Side-chain preferences of a minibinder against the bleomycin resistance protein

A tryptophan presents its broad indole ring from a strand of the target, the bacterial bleomycin resistance protein. A histidine and several valines share the strands with it, and neighbouring loops add an arginine and a second tryptophan. All structures and changes in binding described here are computed predictions, not experimental observations.

The target sequence is: MAEWFARPVLHVTDVAASLRFYVDRLGFTNPWRHEVDGKPLVAQVDRQGCVLILSSQWPEKVGKGLMFISLDVDPDTREAQVEALDALRAEIEASGVSVKDGSWGYRLLVVDDPDGNQLYFNYPNEPA

The starting minibinder, 68 residues long, is: GFEEAAALYERAVREDMSRAELEDVRRQLHDLLTELFRNLKSGEALSEYEYLMVLFMISDVQEMIERQ

The predicted pose of the binder on its target:
Amino acid sequence: MAEWFARPVLHVTDVAASLRFYVDRLGFTNPWRHEVDGKPLVAQVDRQGCVLILSSQWPEKVGKGLMFISLDVDPDTREAQVEALDALRAEIEASGVSVKDGSWGYRLLVVDDPDGNQLYFNYPNEPA
Amino acid sequence: GFEEAAALYERAVREDMSRAELEDVRRQLHDLLTELFRNLKSGEALSEYEYLMVLFMISDVQEMIERQ
Repeated sequence: MAEWFARPVLHVTDVAASLRFYVDRLGFTNPWRHEVDGKPLVAQVDRQGCVLILSSQWPEKVGKGLMFISLDVDPDTREAQVEALDALRAEIEASGVSVKDGSWGYRLLVVDDPDGNQLYFNYPNEPA
Repeated sequence: GFEEAAALYERAVREDMSRAELEDVRRQLHDLLTELFRNLKSGEALSEYEYLMVLFMISDVQEMIERQ
């Protein structure tokens, strides 16, 4: 049976600047980027199974991204997921990034990237 | 163009390519992505579709390399 995957595209004004944000501040890695005349125009960033594409080709779409990123932990218990969210918040705040609290029937951490794309880190209500 | 990228990608999916072969596919896909970028026509669904598809082919090939 085939599994489905998503690779969201987040639209940004400056891929190099966004790479510094996602890699240096949010702890992502950058497995590849596409450059034209020495300027990165597209990049992939990965963290813990989350794959995001950063693209500057569509200025009219900049900053309109919104997505939930659900943490998957072992053991898959509510306590372990809450602890993982607490640790993630502390890590991101220590890097100097503002983290807002939200709620969607469960705990939610909201992070805005420099262009206004929103990352909603969450713990699922029914993890297994 | 896009047809060339699609053929290259389909070979990478179907064949047991070595790491070196996959790295060459990735390089060629990057060259094709540059070509598509330079001809990209904003607001034209086919042009944007082709660019995005090659972009995701690169992402897939990168993952294949990392599994080696």

The binder meets the site with its second and third helices. From helix 2, His30, Leu33 and Thr34 gather around target His34. From helix 3, Tyr51 and Leu52 rest against target Trp58, Leu55 and Ile58 cover target Trp32, and Asp60 and Glu63 form salt bridges with target Arg7. Each candidate is made from, and compared with, the best design so far, called the parent.

The candidate carrying H30D and Y51V, modelled in complex with the target, seems no different as a binder. Asp30 hydrogen-bonds to target His34 but lacks the histidine's packing against that residue and Trp32. Val51 still reaches target Trp58, though no longer Val42 or Gln57. New contacts elsewhere, including a salt bridge from binder Glu48 to target Lys61, may offset the smaller side chains. Neither edit is kept.

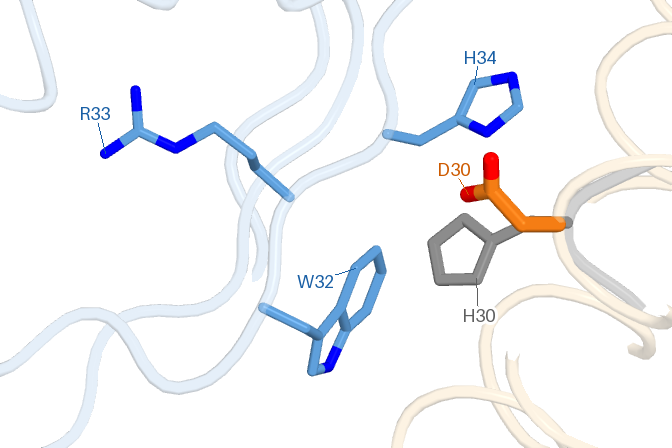
The H30D edit beside target Trp32, Arg33 and His34, with the old side chain in gray, the new one in orange and target residues in blue. Only one of the repeated predictions is pictured each time, with dashes for its possible hydrogen bonds; a bond that most other predictions lack is treated as absent in the text.

Given T34D, predicted binding drops. The parent's Thr34 hydrogen-bonds to target His34, whereas the aspartate candidate cannot be placed reliably on the target. A charged carboxylate may be a poor substitute for the neutral hydroxyl, and the parent stands.

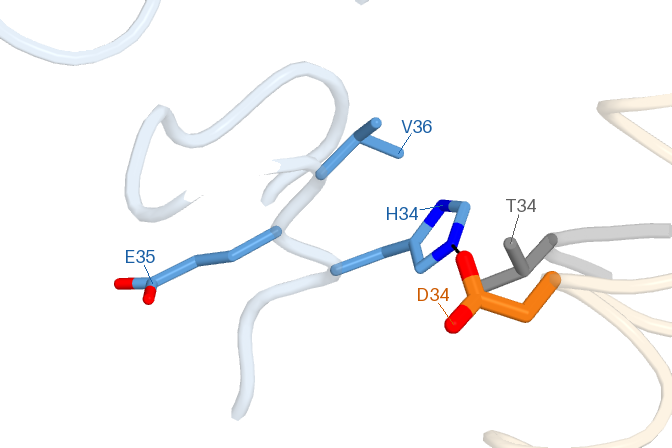
The T34D edit near target His34, Glu35 and Val36.

Per the model, L33I with E66D probably impairs recognition of the target. In the parent, Leu33 lies against target His34, while Glu66 on helix 3 only grazes target Pro31. The candidate yields no dependable complex. Branching closer to the backbone could spoil the fit at position 33, but the two edits cannot be separated, and both are discarded.

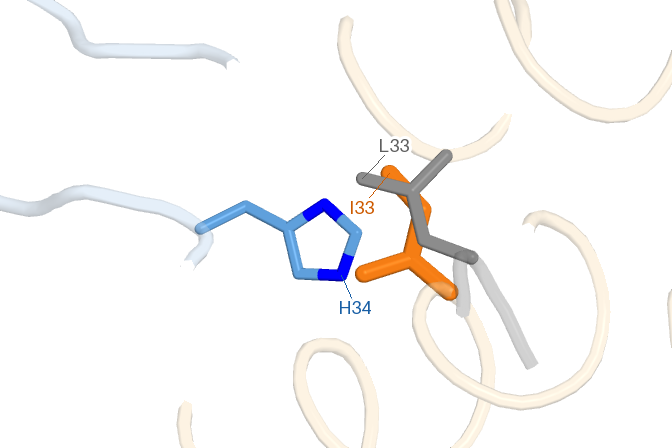
The L33I edit next to target His34.

The candidate with T34Y and R38Y appears, as modelled, to be a weaker binder. Bulky rings replace both the threonine that bonds to target His34 and a helix 2 arginine at the fringe of target Val36 and Asp37. Its binding geometry is uncertain, so neither edit can be singled out, and the parent is retained.

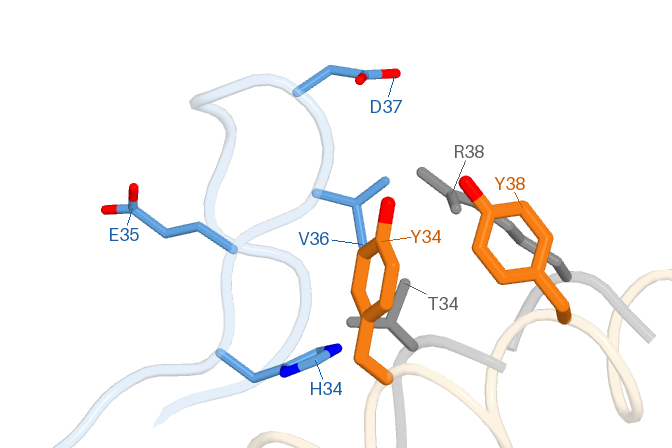
The T34Y and R38Y edits alongside target His34, Glu35, Val36 and Asp37.

With T34V, computed binding falls. Valine has nearly the shape of threonine but no hydroxyl to offer target His34, and no trustworthy arrangement emerges. Taken with the aspartate and tyrosine candidates, this suggests that position 34 prefers a small, neutral side chain able to hydrogen-bond. Thr34 stays.

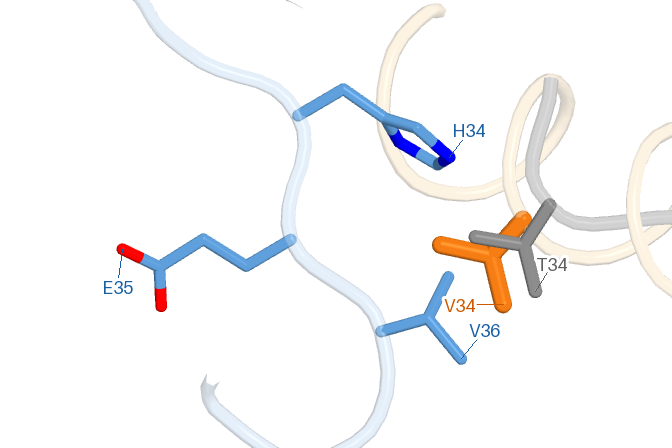
The T34V edit near target His34, Glu35 and Val36.

According to the model, F37Y with Y51F probably enhances recognition. Tyr37 on helix 2 keeps the phenylalanine's contacts with target Val36, Leu41 and Gln57. Phe51 on helix 3 keeps target Val42, Gln57 and Trp58 and adds Leu41. Shedding a hydroxyl may suit that largely nonpolar patch, although either edit could be responsible. The gain comes despite the loss of the salt bridge from binder Glu63 to target Arg7. This candidate becomes the parent.

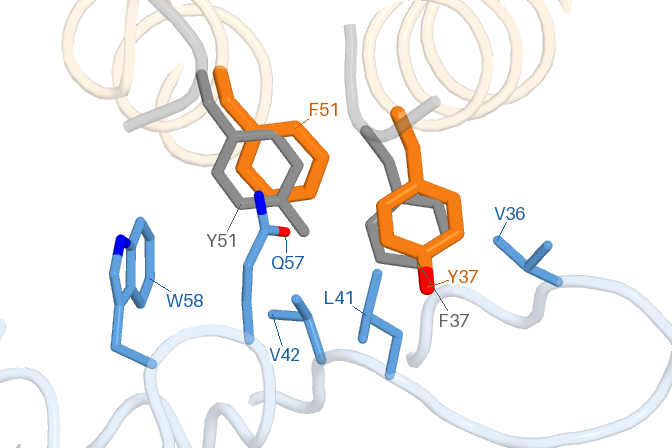
The Y51F and F37Y edits among target Val36, Leu41, Val42, Gln57 and Trp58.

Modelled against the target, the candidate bearing L55F and F56Q is seemingly a stronger binder. On helix 3, Phe55 preserves the leucine's packing with target Val42 and Ile53 and extends to Trp58. Gln56 lies along target Arg7, as the phenylalanine does in the parent, and its amide adds a hydrogen bond to that arginine. Binder Glu63 also regains its salt bridge. A larger ring among nonpolar residues and a polar group beside a charge are both plausible benefits, and both edits are carried forward.

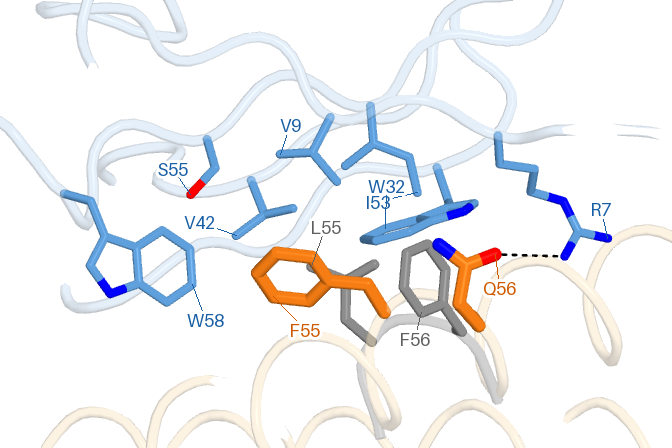
The L55F and F56Q edits with target Arg7, Trp32, Val42, Ile53 and Trp58.

Given E44N, predicted binding rises. Position 44 sits in a binder loop, where neither side chain makes lasting contact with the target. Nearby, binder Glu48 trades its salt bridge with target Lys61 for a hydrogen bond to Trp58, while binder Tyr37 and Phe55 lose some packing. These shifts do not clearly explain the gain. Asn44 joins the parent.

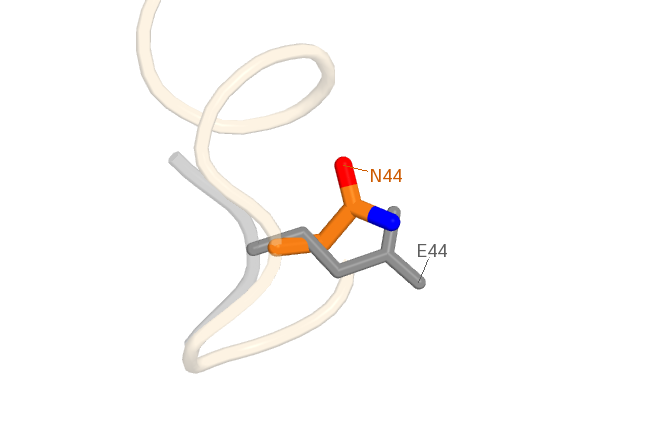
The E44N edit, with no target residue close enough to be drawn.

The model indicates that L36A probably improves recognition. This helix 2 position has no steady partner on the target before or after. Its neighbours change, however: binder Thr34 gains a backbone hydrogen bond to target His34, Tyr37 returns to that histidine, and Glu48 switches back to target Lys61. Alanine is small and favors helices, so it may help helix 2 settle, though this is only an inference. The edit is kept.

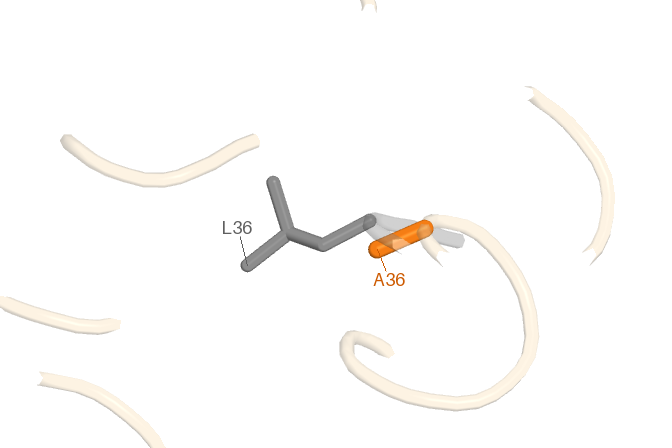
The L36A edit, with no target residue near enough to appear.

The candidate combining R38W and F55N is modelled as a far weaker binder. In the current parent, Arg38 touches target Val36 and forms a salt bridge with Asp37; tryptophan keeps only the former. Phe55 spans target Trp32, Val42 and Trp58, whereas the small, polar asparagine reaches only Trp32. Lost charge pairing and lost nonpolar cover may both contribute, and neither edit is adopted.

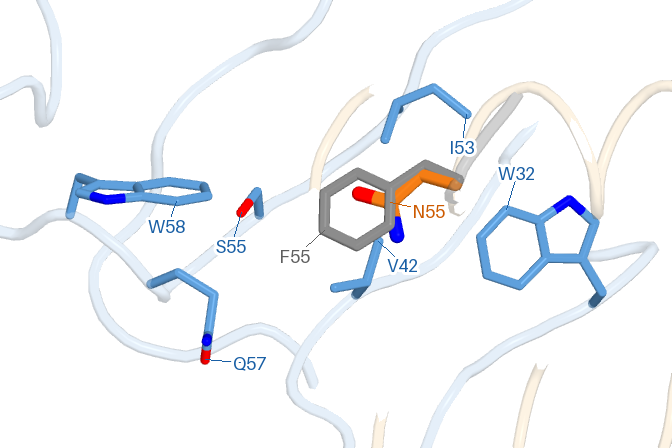
The F55N edit among target Trp32, Val42, Ile53 and Trp58.

With E63Y, expected binding drops sharply. Glu63 on helix 3 pairs with target Arg7, while the uncharged tyrosine finds no stable partner. Binder Gln56 also stops packing against that arginine, and binder Glu66 comes near the like charge of target Asp46. The lost salt bridge probably matters, though an earlier parent improves without it, so these other changes may share the cost. Glu63 remains.

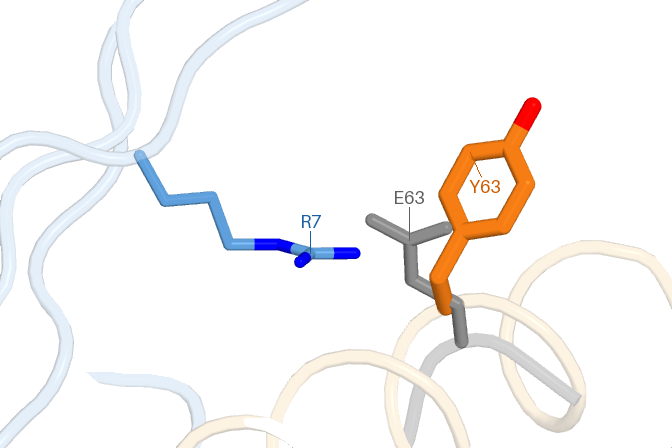
The E63Y edit beside target Arg7.

Per the model, E66W probably weakens recognition. Tryptophan rests against target Pro31, which the glutamate scarcely reaches, but binder Gln62 loses its own contact with that proline. The large ring may simply displace a useful neighbour, and the edit is set aside.

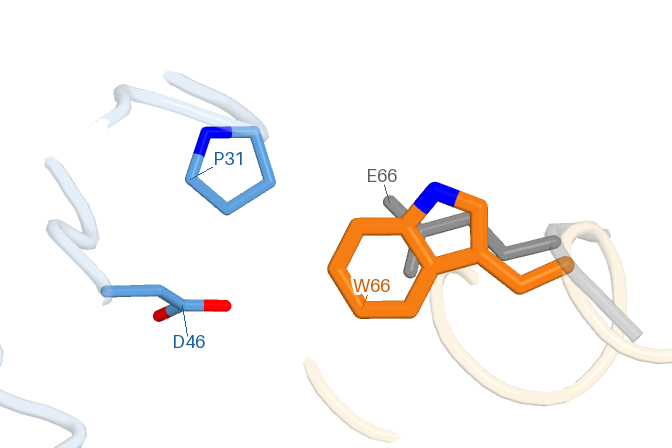
The E66W edit near target Pro31 and Asp46.

The F55L candidate seems a weaker binder in the modelled complex. Leucine keeps target Trp32 and Val42 but falls short of Trp58, and binder Thr34 and Tyr37 lose their hold on target His34. This reversion isolates one half of the earlier L55F and F56Q pair, and it suggests that the ring's reach is useful in itself. Phe55 is retained.

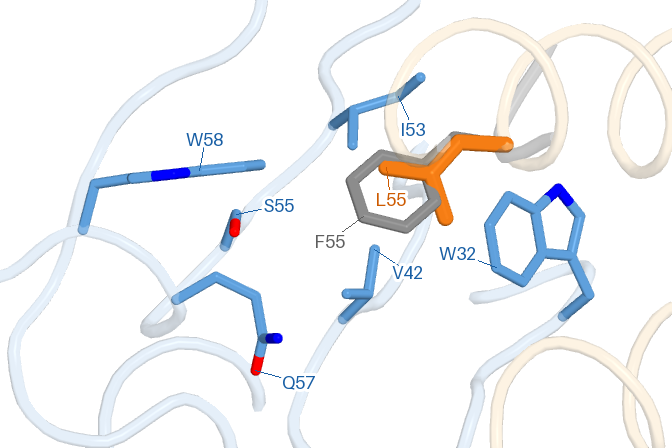
The F55L edit among target Trp32, Val42, Ile53 and Trp58.

Given L33H, computed binding falls steeply. Leu33 supplies a nonpolar surface for target His34, and with histidine in its place the binder has no reliable position on the target. A rigid, polar ring presumably fits this spot poorly. The parent is unchanged.

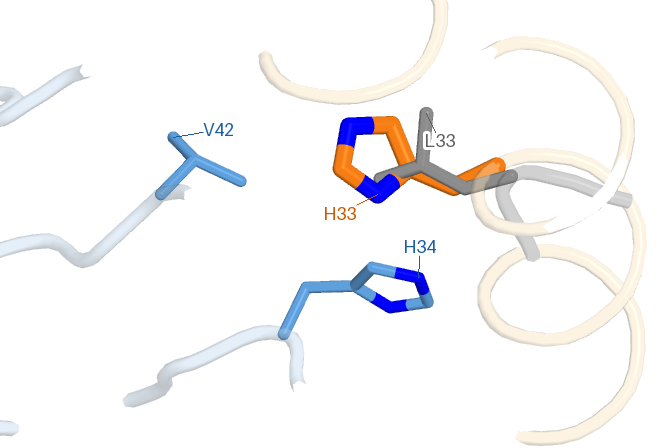
The L33H variant laid onto the parent's pose, with target His34 and Val42.

In the model, I58V probably does severe harm to recognition. Ile58 on helix 3 leans on target Trp32, and the valine candidate gives no credible complex. Since valine is shorter by just one carbon, the result suggests that close packing against the indole needs the full isoleucine. Ile58 stays.

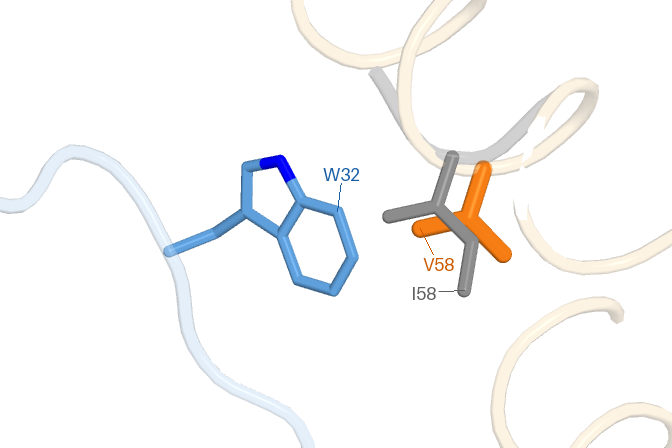
The I58V edit next to target Trp32.

The candidate with L33E and D60Q is predicted to be a much weaker binder. One edit puts a charge where leucine meets target His34, and the other removes the charge that pairs with target Arg7. Either could be damaging, but no dependable structure is available to examine, and the contribution of D60Q alone is unknown. Both are dropped.

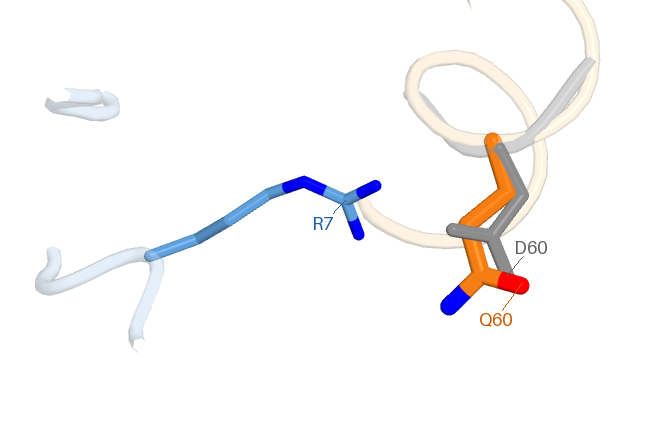
The D60Q edit beside target Arg7, with the variant laid onto the parent's pose.

With L33Y, predicted binding declines greatly. Tyrosine keeps the leucine's contact with target His34, adds Val42 and hydrogen-bonds to Gln57. Around it, however, binder Thr34 loses its backbone bond to target His34, Tyr37 leaves that histidine, and Phe55 leaves target Trp32. The ring seems to gain its contacts by crowding out others, and Leu33 is kept.

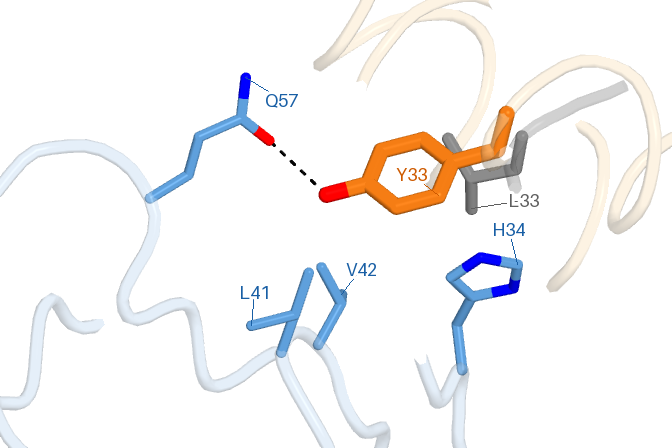
The L33Y edit among target His34, Leu41, Val42 and Gln57.

The best design overall carries L36A, F37Y, E44N, Y51F, L55F and F56Q. It is predicted to bind far better than the starting design, and its interface is modelled with confidence.

Its sequence is: GFEEAAALYERAVREDMSRAELEDVRRQLHDLLTEAYRNLKSGNALSEYEFLMVFQMISDVQEMIERQ

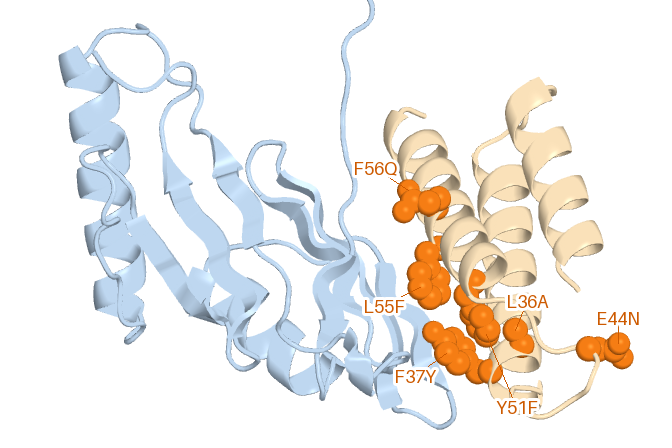
The whole final complex, with the target in pale blue, the binder in pale orange and the side chains that differ from the start as orange spheres.

The predictions favor a binder that engages three parts of this target together. Around target His34, they favor leucine at binder position 33 and the small hydroxyl-bearing threonine at 34. Across target Trp32, Val42 and Trp58, they favor an aromatic Phe55 and a full-length Ile58, with Tyr37 and Phe51 supported as a pair. Around target Arg7, they favor acidic and polar partners, most clearly Glu63, with Asp60 and Gln56 tested only alongside other edits. Away from direct contact, binder Ala36 and Asn44 are also preferred. They disfavor charged or ring-bearing replacements at 33 and 34, loss of the hydroxyl at 34, smaller side chains at 55 and 58, and bulky aromatics at 63 and 66.